An arginine stands at one end of a strand of polar and hydrophobic residues on the target, a Wzt C-terminal domain-containing protein from Nitrospirota. The binder, an antibody Fv, is modelled against this strand and the nearby loops.

Target sequence: MSDVVKPSVQAFLVCDQVIEDSVTKKKCLIGLFTHLQAVSFPFQHSQMGLYFCLTDAEGTYHFDIDLIYLNNEQLVCRATLPNIAIGDRLQISDFGINIPSLVFPAPGRYEFRLRMEGHLIAQKDFSVMQMPTHQTA

Starting design: VH: EVQLLESGGGLVQPGGSLRLSCAASGFTFSSNRMSWVRQAPGKGLEWVSAINKSGNKTYYADSVKGRFTISRDNSKNTLYLQMNSLRAEDTAVYYCARTNIGKVSGFDLWGRGTLVTVSS VL: QSVLTQPPSVSAAPGQKVTISCSGSSSNIGATLVSWYQQLPGTAPKLLIYDNSKRPSGIPDRFSGSKSGTSATLGITGLQTGDEADYYCGTVDFSLDAWVFGGGTKLTVL

Predicted structure:
């Protein structure tokens, strides 16, 4: 960490999808949420969007995004981003990622963690709740 | 050198107690989840217990709940397992193991193990 | 009656390839990441594969891992006599809220 310029994270958001206007290059965050609902578990979800925004960045950075099940603090999945090069500390850079096909093994609280060179720099939690399917069961 | 070193194993009668220690060196102990994993002679691996990096959350296999207590002292870089009400089935080599969730999804560092024998 | 099922043994000649299977369920292999461990005779286990298919530093690329559905597979090519060991798969089971291992597979190199 001391050998790499540490960026400031200005946003880290979870949504259904991130899209980008091909002309303006502006990001649109579709379906911001605080929770998901599922009938049964494991719950396979088709896609999720992640958005993060950096400032004070200069250099080539290696990012991972971890999904943690907070109830037992176990890693559920990991996504590794391509290396990101930023040449100007005054530049504000943003990134949108769509993660296909996530599995949520159990109801509870989950957290996406953004790691730079293994160091946690941002986190965002949300809940996955079980819908009642059998009120007599 | 990055290593884990277990101690405190030995021979004990059924119903007795032992305390295992695991000394960590060469890494930041307080940043890691730690586990005990055991292996009965001629048998496979069995996870026993885990503790989070701060020590405020503990987890146990059903076979040891109520009898074993995992703890850690981050100022001494040491993991402990207090084993009470020991049974013949607890006879095993006990390994101390590390997980670094931010890097690896499993146990990336193991001690050499300490043998616990529970016999009359 | 391990939660994860492995064959008890496999064998092949030096230079050949073997695969070791690990069958689980939607509450473990189907839900999260699999790791593999090598245990040479008289030694502690050593991490061989993590995150389903990644190798730690120092593990040669003739060791490989994969996962499909609720099953995982360890592949070893170019077998050497030094590969004789017990091999274990491991993962988290979210129904049991516990780490689980396969029963182990003894590899014999003929």
């Amino acid at each position: 960490m001391s050998d790499v310029v540490k960026p400031s994270v200005q946003a880290f958001l979870v949504c259904d999808q991130v899209i980008e206007d091909s002309v303006t290059k502006k990001k649109c965050l579709i379906g911001l949420f605080t929770h998901l609902q599922a009938v049964s578990f494991p719950f396979q979800h088709s896609q999720m969007g992640l958005y993060f925004c950096l400032t004070d960045a200069e250099g080539t950075y290696h990012f991972d995004i971890d999904l943690i099940y907070l109830n037992n603090e176990q890693l559920v999945c990991r996504a590794t981003l391509p290396n990101i090069a930023i040449g100007d500390r005054l530049q504000i850079s943003d990134f949108g990622i769509n993660i296909p096909s996530l599995v949520f093994p159990a109801p509870g609280r989950y957290e996406f963690r953004l790691r730079m060179e293994g160091h946690l720099i941002a986190q965002k939690d949300f809940s996955v709740m079980q819908m009642p399917t059998h009120q007599t069961a | 050198e990055v290593q884990l070193l277990e101690s405190g194993g030995g021979l004990v009668q059924p119903g007795g107690s032992l305390r295992l220690s695991c000394a960590a060196s060469g890494f930041t102990f307080s940043s890691n989840r730690m586990s005990w994993v055991r292996q009965a002679p001629g048998k496979g691996l069995e996870w026993v217990s885990a503790i989070n990096k701060s020590g405020n959350k503990t987890y146990y296999a059903d076979s040891v709940k109520g009898r074993f207590t995992i703890s850690r002292d981050n100022s001494k870089n040491t993991l402990y397992l207090q084993m009470n009400s020991l049974r013949a089935e607890d006879t095993a080599v006990y390994y101390c193991a590390r997980t670094n969730i931010g890097k690896v999804s499993g146990f990336d560092l193991w001690g050499r193990g300490t043998l616990v024998t529970v016999s009359s | 009656q391990s939660v994860l099922t492995q064959p008890p043994s496999v064998s092949a000649a030096p230079g050949q390839k073997v695969t070791i299977s690990c069958s689980g369920s939607s509450s473990n292999i189907g839900a999260t990441l699999v790791s593999w461990y090598q245990q040479l005779p008289g030694t502690a286990p050593k991490l061989l594969i993590y995150d389903n298919s990644k190798r730690p530093s120092g593990i040669p690329d003739r060791f490989s891992g994969s996962k499909s559905g609720t099953s995982a597979t360890l592949g070893i090519t170019g077998l050497q006599t030094g590969d004789e060991a017990d091999y274990y798969c491991g993962t988290v089971d979210f129904s049991l809220d516990a780490w689980v291992f396969g029963g182990g597979t003894k590899l014999t190199v003929l």

All structures and outcomes here come from computation, with nothing measured in the laboratory. Binder residues are marked HC (heavy chain) or LC (light chain) and numbered sequentially along each chain; unmarked residues belong to the target.

## Candidate 1

In CDR-H3, HC Ile101 rests against Leu75 and hydrogen-bonds to Arg78 through its backbone, while HC Ser105 grazes Leu75. What do HC Ile101Leu and HC Ser105Asn do?

Result: The candidate is predicted to bind worse, so the starting design stays. HC Leu101 keeps the backbone bond but loses Leu75, which HC Asn105 now meets. A polar amide may be a poor substitute for isoleucine against that leucine.

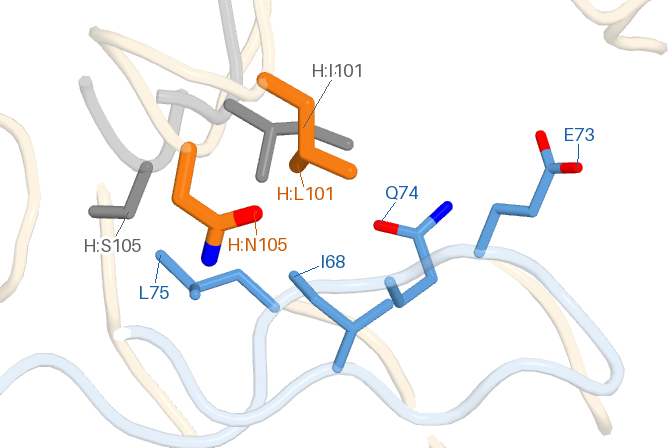
HC Ile101Leu and HC Ser105Asn near Ile68 and Leu75, with old side chains gray, new ones orange and target residues blue. Only one of the repeated predictions is pictured each time, with dashes for its possible hydrogen bonds; some don't hold up in repeat predictions, and the text doesn't count them.

## Candidate 2

In CDR-L3, LC Asp97 hydrogen-bonds to Asn72 and LC Trp99 just reaches Gln74. How do LC Asp97Asn and LC Trp99Glu fare?

Result: The modelled interaction gets stronger, and both edits are kept. LC Asn97 still bonds to Asn72, LC Glu99 gains a hydrogen bond to Gln74, and HC Asn52 now meets Glu73. Pairing a carboxylate with the glutamine's amide plausibly helps, though either edit could be responsible.

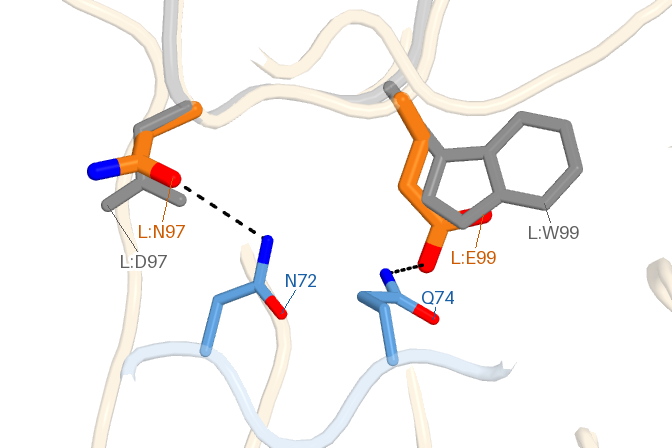
LC Asp97Asn and LC Trp99Glu beside Asn72 and Gln74.

## Candidate 3

LC Lys54 in CDR-L2 hydrogen-bonds to Thr80, and LC Phe94 in CDR-L3 nestles against Tyr69, Val76 and Pro105. What follows from LC Lys54Ile and LC Phe94Trp?

Result: The candidate is far less likely to bind, by the model, and is dropped. It cannot be placed reliably on the target, so contacts offer no explanation. Tryptophan may be too bulky, and isoleucine's side chain cannot hydrogen-bond.

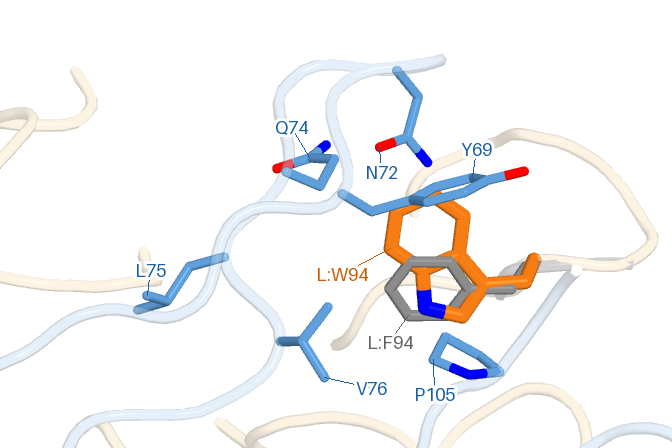
LC Phe94Trp, overlaid on the earlier design's pose, near Tyr69, Val76 and Pro105.

## Candidate 4

HC Ser105 brushes Leu75 and Arg78, while LC Val92 in CDR-L3 lies against Gln74. What about HC Ser105Leu with LC Val92Asn?

Result: The modelled interaction gets much weaker, and neither edit stays. HC Leu105 presses on Leu75 and Arg78, LC Asn92 still meets Gln74, and HC Lys57 gains a salt bridge to Glu73, but LC Leu33 loses Cys77. Crowding by the leucine or burial of the amide might outweigh the gains.

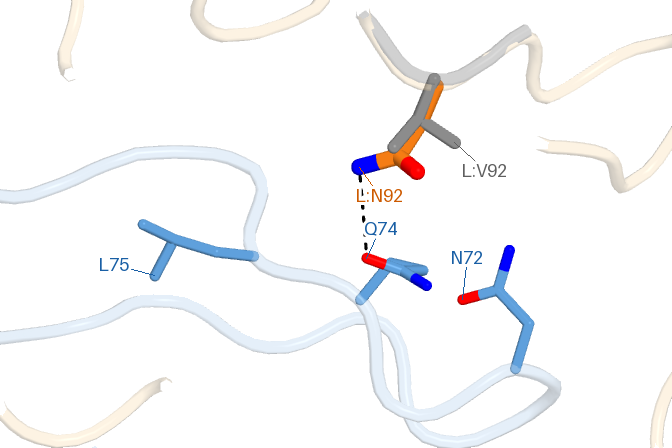
LC Val92Asn beside Asn72, Gln74 and Leu75.

## Candidate 5

In CDR-H3, HC Gly102 skims Asp66, Arg78 and Arg115, and HC Ser105 skims Leu75 and Arg78. How do HC Gly102Val and HC Ser105Gly compare?

Result: The pair is predicted to bind worse and is discarded. HC Val102 reaches Arg115 and Gly118 and HC Lys57 pairs with Glu73, but HC Gly105 has no lasting contact. HC Asn52 also loses Glu73 and LC Leu33 loses Cys77, suggesting that the binder shifts.

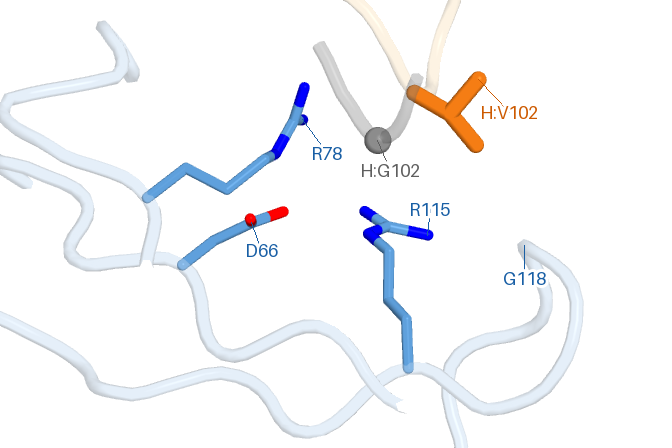
HC Gly102Val among Asp66, Arg78, Arg115 and Gly118.

## Candidate 6

HC Thr99 in CDR-H3 makes no consistent contact with the target. What does HC Thr99Lys do?

Result: The candidate is more likely to bind, by the model, and becomes the best design so far. HC Lys99 hydrogen-bonds to Gln74, and HC Arg33 now leans on the same residue. Lysine's length probably delivers a donor where threonine cannot reach.

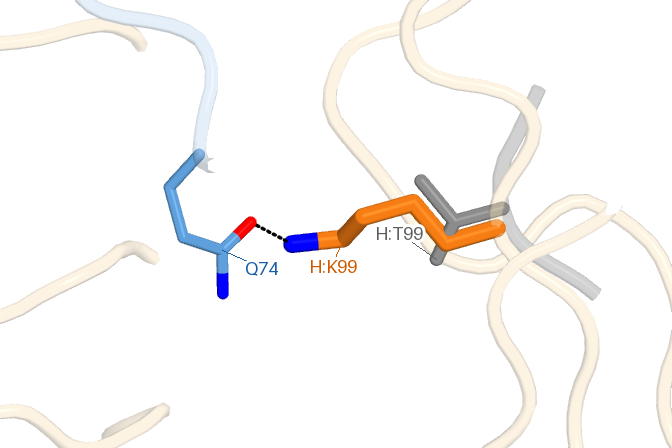
HC Thr99Lys beside Gln74.

## Candidate 7

HC Val104 in CDR-H3 grazes Arg78, and LC Ser27 in CDR-L1 has no regular target partner. What comes of HC Val104Tyr and LC Ser27Phe?

Result: The design is predicted to bind better, and both edits carry forward. HC Tyr104 still only grazes Arg78, whereas LC Phe27 settles against Phe41 and Pro42. This hydrophobic contact is the likelier cause, although neither edit is tried alone.

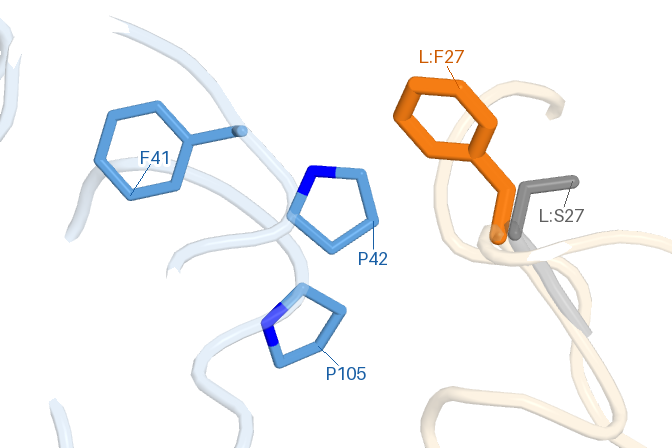
LC Ser27Phe near Phe41, Pro42 and Pro105.

## Candidate 8

In CDR-H2, HC Asn52 touches and hydrogen-bonds to Glu73, and HC Tyr59 rests on Asn72. What happens with HC Asn52Tyr and HC Tyr59Trp?

Result: The modelled interaction is about unchanged, and the edits are not adopted. Both new rings touch Glu73, and HC Trp59 retains Asn72. The hydrogen bond disappears, perhaps offset by a salt bridge from HC Lys57 to Glu73.

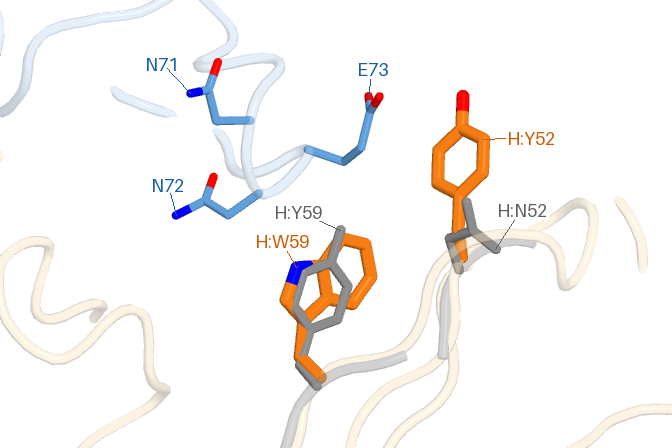
HC Asn52Tyr and HC Tyr59Trp beside Asn71, Asn72 and Glu73.

## Candidate 9

HC Arg33 in CDR-H1 hydrogen-bonds to the Asn72 backbone and, like LC Val92, lies against Gln74. How do HC Arg33Phe and LC Val92Ala fare?

Result: The candidate is less likely to bind, by the model, and is set aside. LC Ala92 and LC Phe94 touch Gln74, but HC Phe33 only skims Asn72 through Gln74, and HC Ile101 loses Leu75. Phenylalanine's lack of a side-chain donor may be part of the cost.

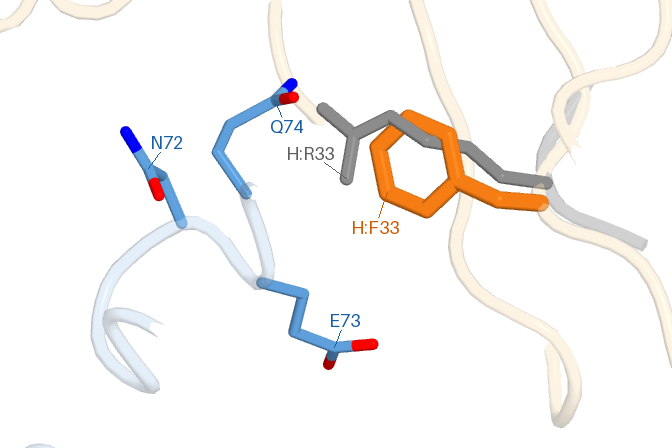
HC Arg33Phe near Asn72, Glu73 and Gln74.

## Candidate 10

HC Tyr59 lays its ring against Asn72. What is the effect of HC Tyr59Ser?

Result: It is predicted to bind about as well, and the tyrosine stays. HC Ser59 loses contact, while HC Lys57 pairs with Glu73, LC Lys54 bonds to Thr80 and LC Phe94 meets Gln74. The ring seems dispensable, possibly because these contacts compensate.

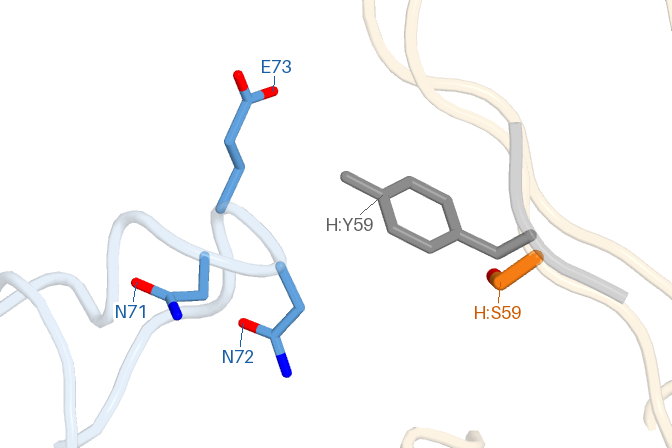
HC Tyr59Ser beside Asn71, Asn72 and Glu73.

## Candidate 11

LC Glu99 hydrogen-bonds to Gln74. What does reversing its charge with LC Glu99Arg do?

Result: The candidate is predicted to bind far worse, so the glutamate remains. No dependable arrangement of the complex emerges. A long, positive side chain may be hard to fit near Gln74, where HC Arg33 and HC Lys99 already converge.

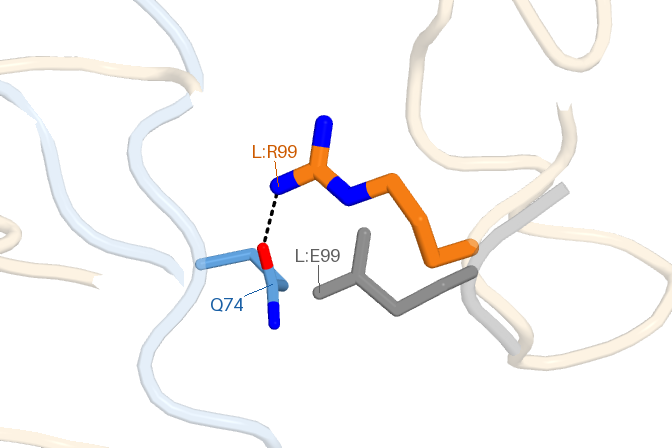
LC Glu99Arg beside Gln74.

## Candidate 12

HC Gly102 now hydrogen-bonds to Arg78 through its backbone. How does HC Gly102Ser compare?

Result: The modelled interaction holds roughly level, and glycine is retained. HC Ser102 trades that bond for contact with Arg115, and LC Lys54 bonds to Thr80. The gains and the loss appear to cancel.

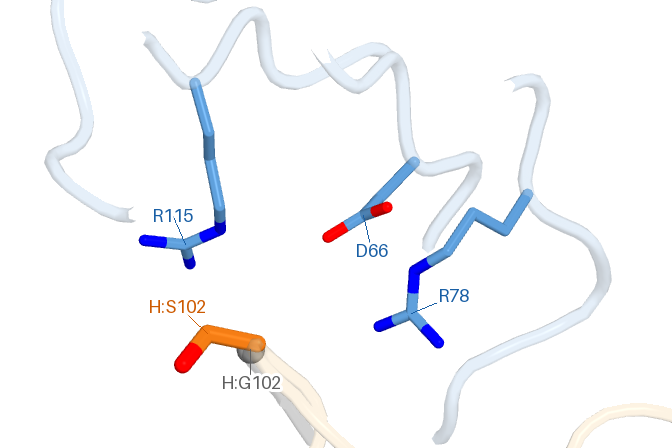
HC Gly102Ser among Asp66, Arg78 and Arg115.

## Candidate 13

LC Lys54 lightly touches Arg78 and Thr80, while LC Phe94 sits against Tyr69, Val76 and Pro105. What about LC Lys54Arg with LC Phe94Ile?

Result: Binding is far less likely, by the model, and both edits are dropped. LC Arg54 grazes Thr80, and LC Ile94 loses Val76. LC Thr32 loses its packing against Val76 and its bonds to the Leu75 and Val76 backbone, though LC Leu33 gains packing with Val76 and LC Asp51 with Arg78. Removing the ring may unseat the light chain from the strand.

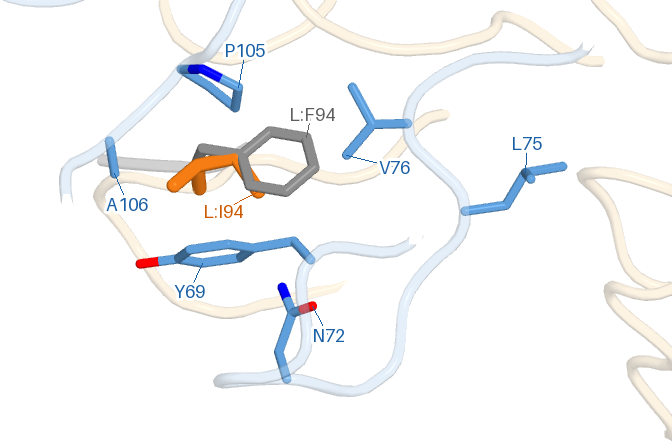
LC Phe94Ile near Tyr69, Leu75, Val76 and Pro105.

## Candidate 14

HC Arg33 bonds to the Asn72 backbone and touches Gln74; HC Ile101 contacts Leu75 and bonds to Arg78. What do HC Arg33Lys and HC Ile101Leu bring?

Result: The modelled interaction gets weaker, and neither is kept. HC Lys33 bonds to the backbone of Asn72 and Glu73, and HC Leu101 still bonds to Arg78, but their packing against Gln74 and Leu75 disappears. HC Asn52 also stops packing against Glu73, and HC Gly102 loses its Arg78 bond. Shape seems to matter beyond charge or hydrophobicity.

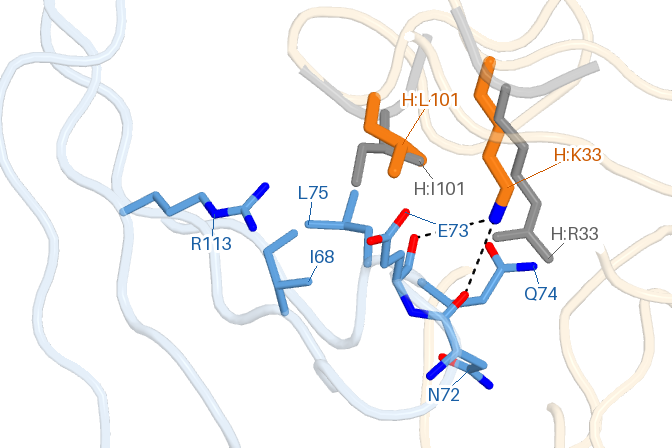
HC Arg33Lys and HC Ile101Leu near Asn72, Glu73, Gln74 and Leu75.

## Candidate 15

LC Leu33 in CDR-L1 rests against Leu75 and Cys77. How does LC Leu33Tyr fare?

Result: It is predicted to bind worse, so leucine stays. LC Tyr33 spans Leu75 through Arg78 and hydrogen-bonds to the Arg78 backbone. These added contacts do not explain the decline; the larger ring may strain the fit.

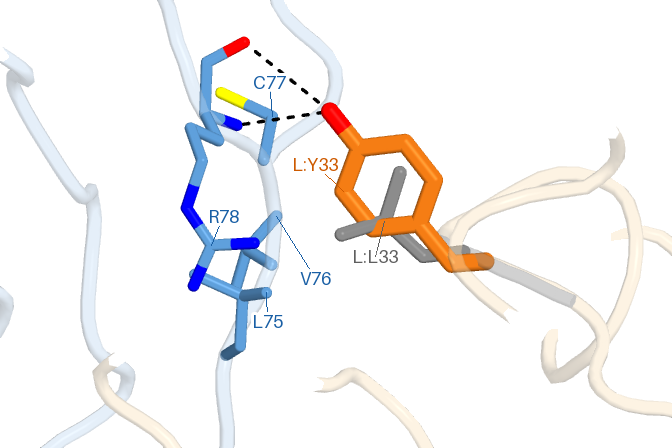
LC Leu33Tyr along Leu75, Val76, Cys77 and Arg78.

## What does this target want?

The best design overall is candidate 7, predicted to bind far better than the start. It carries HC Thr99Lys, HC Val104Tyr, LC Ser27Phe, LC Asp97Asn and LC Trp99Glu.

Final design: VH: EVQLLESGGGLVQPGGSLRLSCAASGFTFSSNRMSWVRQAPGKGLEWVSAINKSGNKTYYADSVKGRFTISRDNSKNTLYLQMNSLRAEDTAVYYCARKNIGKYSGFDLWGRGTLVTVSS VL: QSVLTQPPSVSAAPGQKVTISCSGSSFNIGATLVSWYQQLPGTAPKLLIYDNSKRPSGIPDRFSGSKSGTSATLGITGLQTGDEADYYCGTVDFSLNAEVFGGGTKLTVL

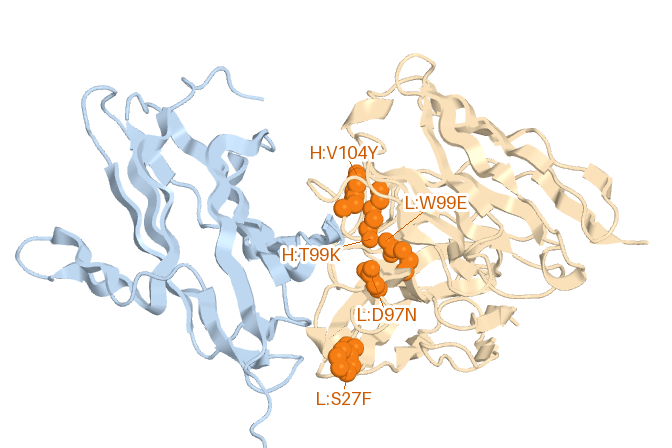
The final complex, with the target pale blue, the binder pale orange and side chains that differ from the start as orange spheres.

The predictions favor long polar side chains around Gln74, namely HC Lys99, LC Glu99 and HC Arg33, with the arginine and LC Asn97 bonding to Asn72. They also favor well-fitted hydrophobic groups: HC Ile101 and LC Leu33 on Leu75, LC Phe94 against Tyr69, Val76 and Pro105, and probably LC Phe27 on Phe41 and Pro42. LC Thr32 bonds to the strand's backbone, and LC Asp51 supplies a negative partner for Arg78.

HC Tyr59 looks replaceable, and HC Gly102 tolerates serine. The predictions disfavor arginine at LC 99 and tyrosine at LC 33. On the less certain evidence of paired edits, they also favor leaving HC Arg33, HC Ile101, HC Ser105, LC Val92 and LC Phe94 as they are.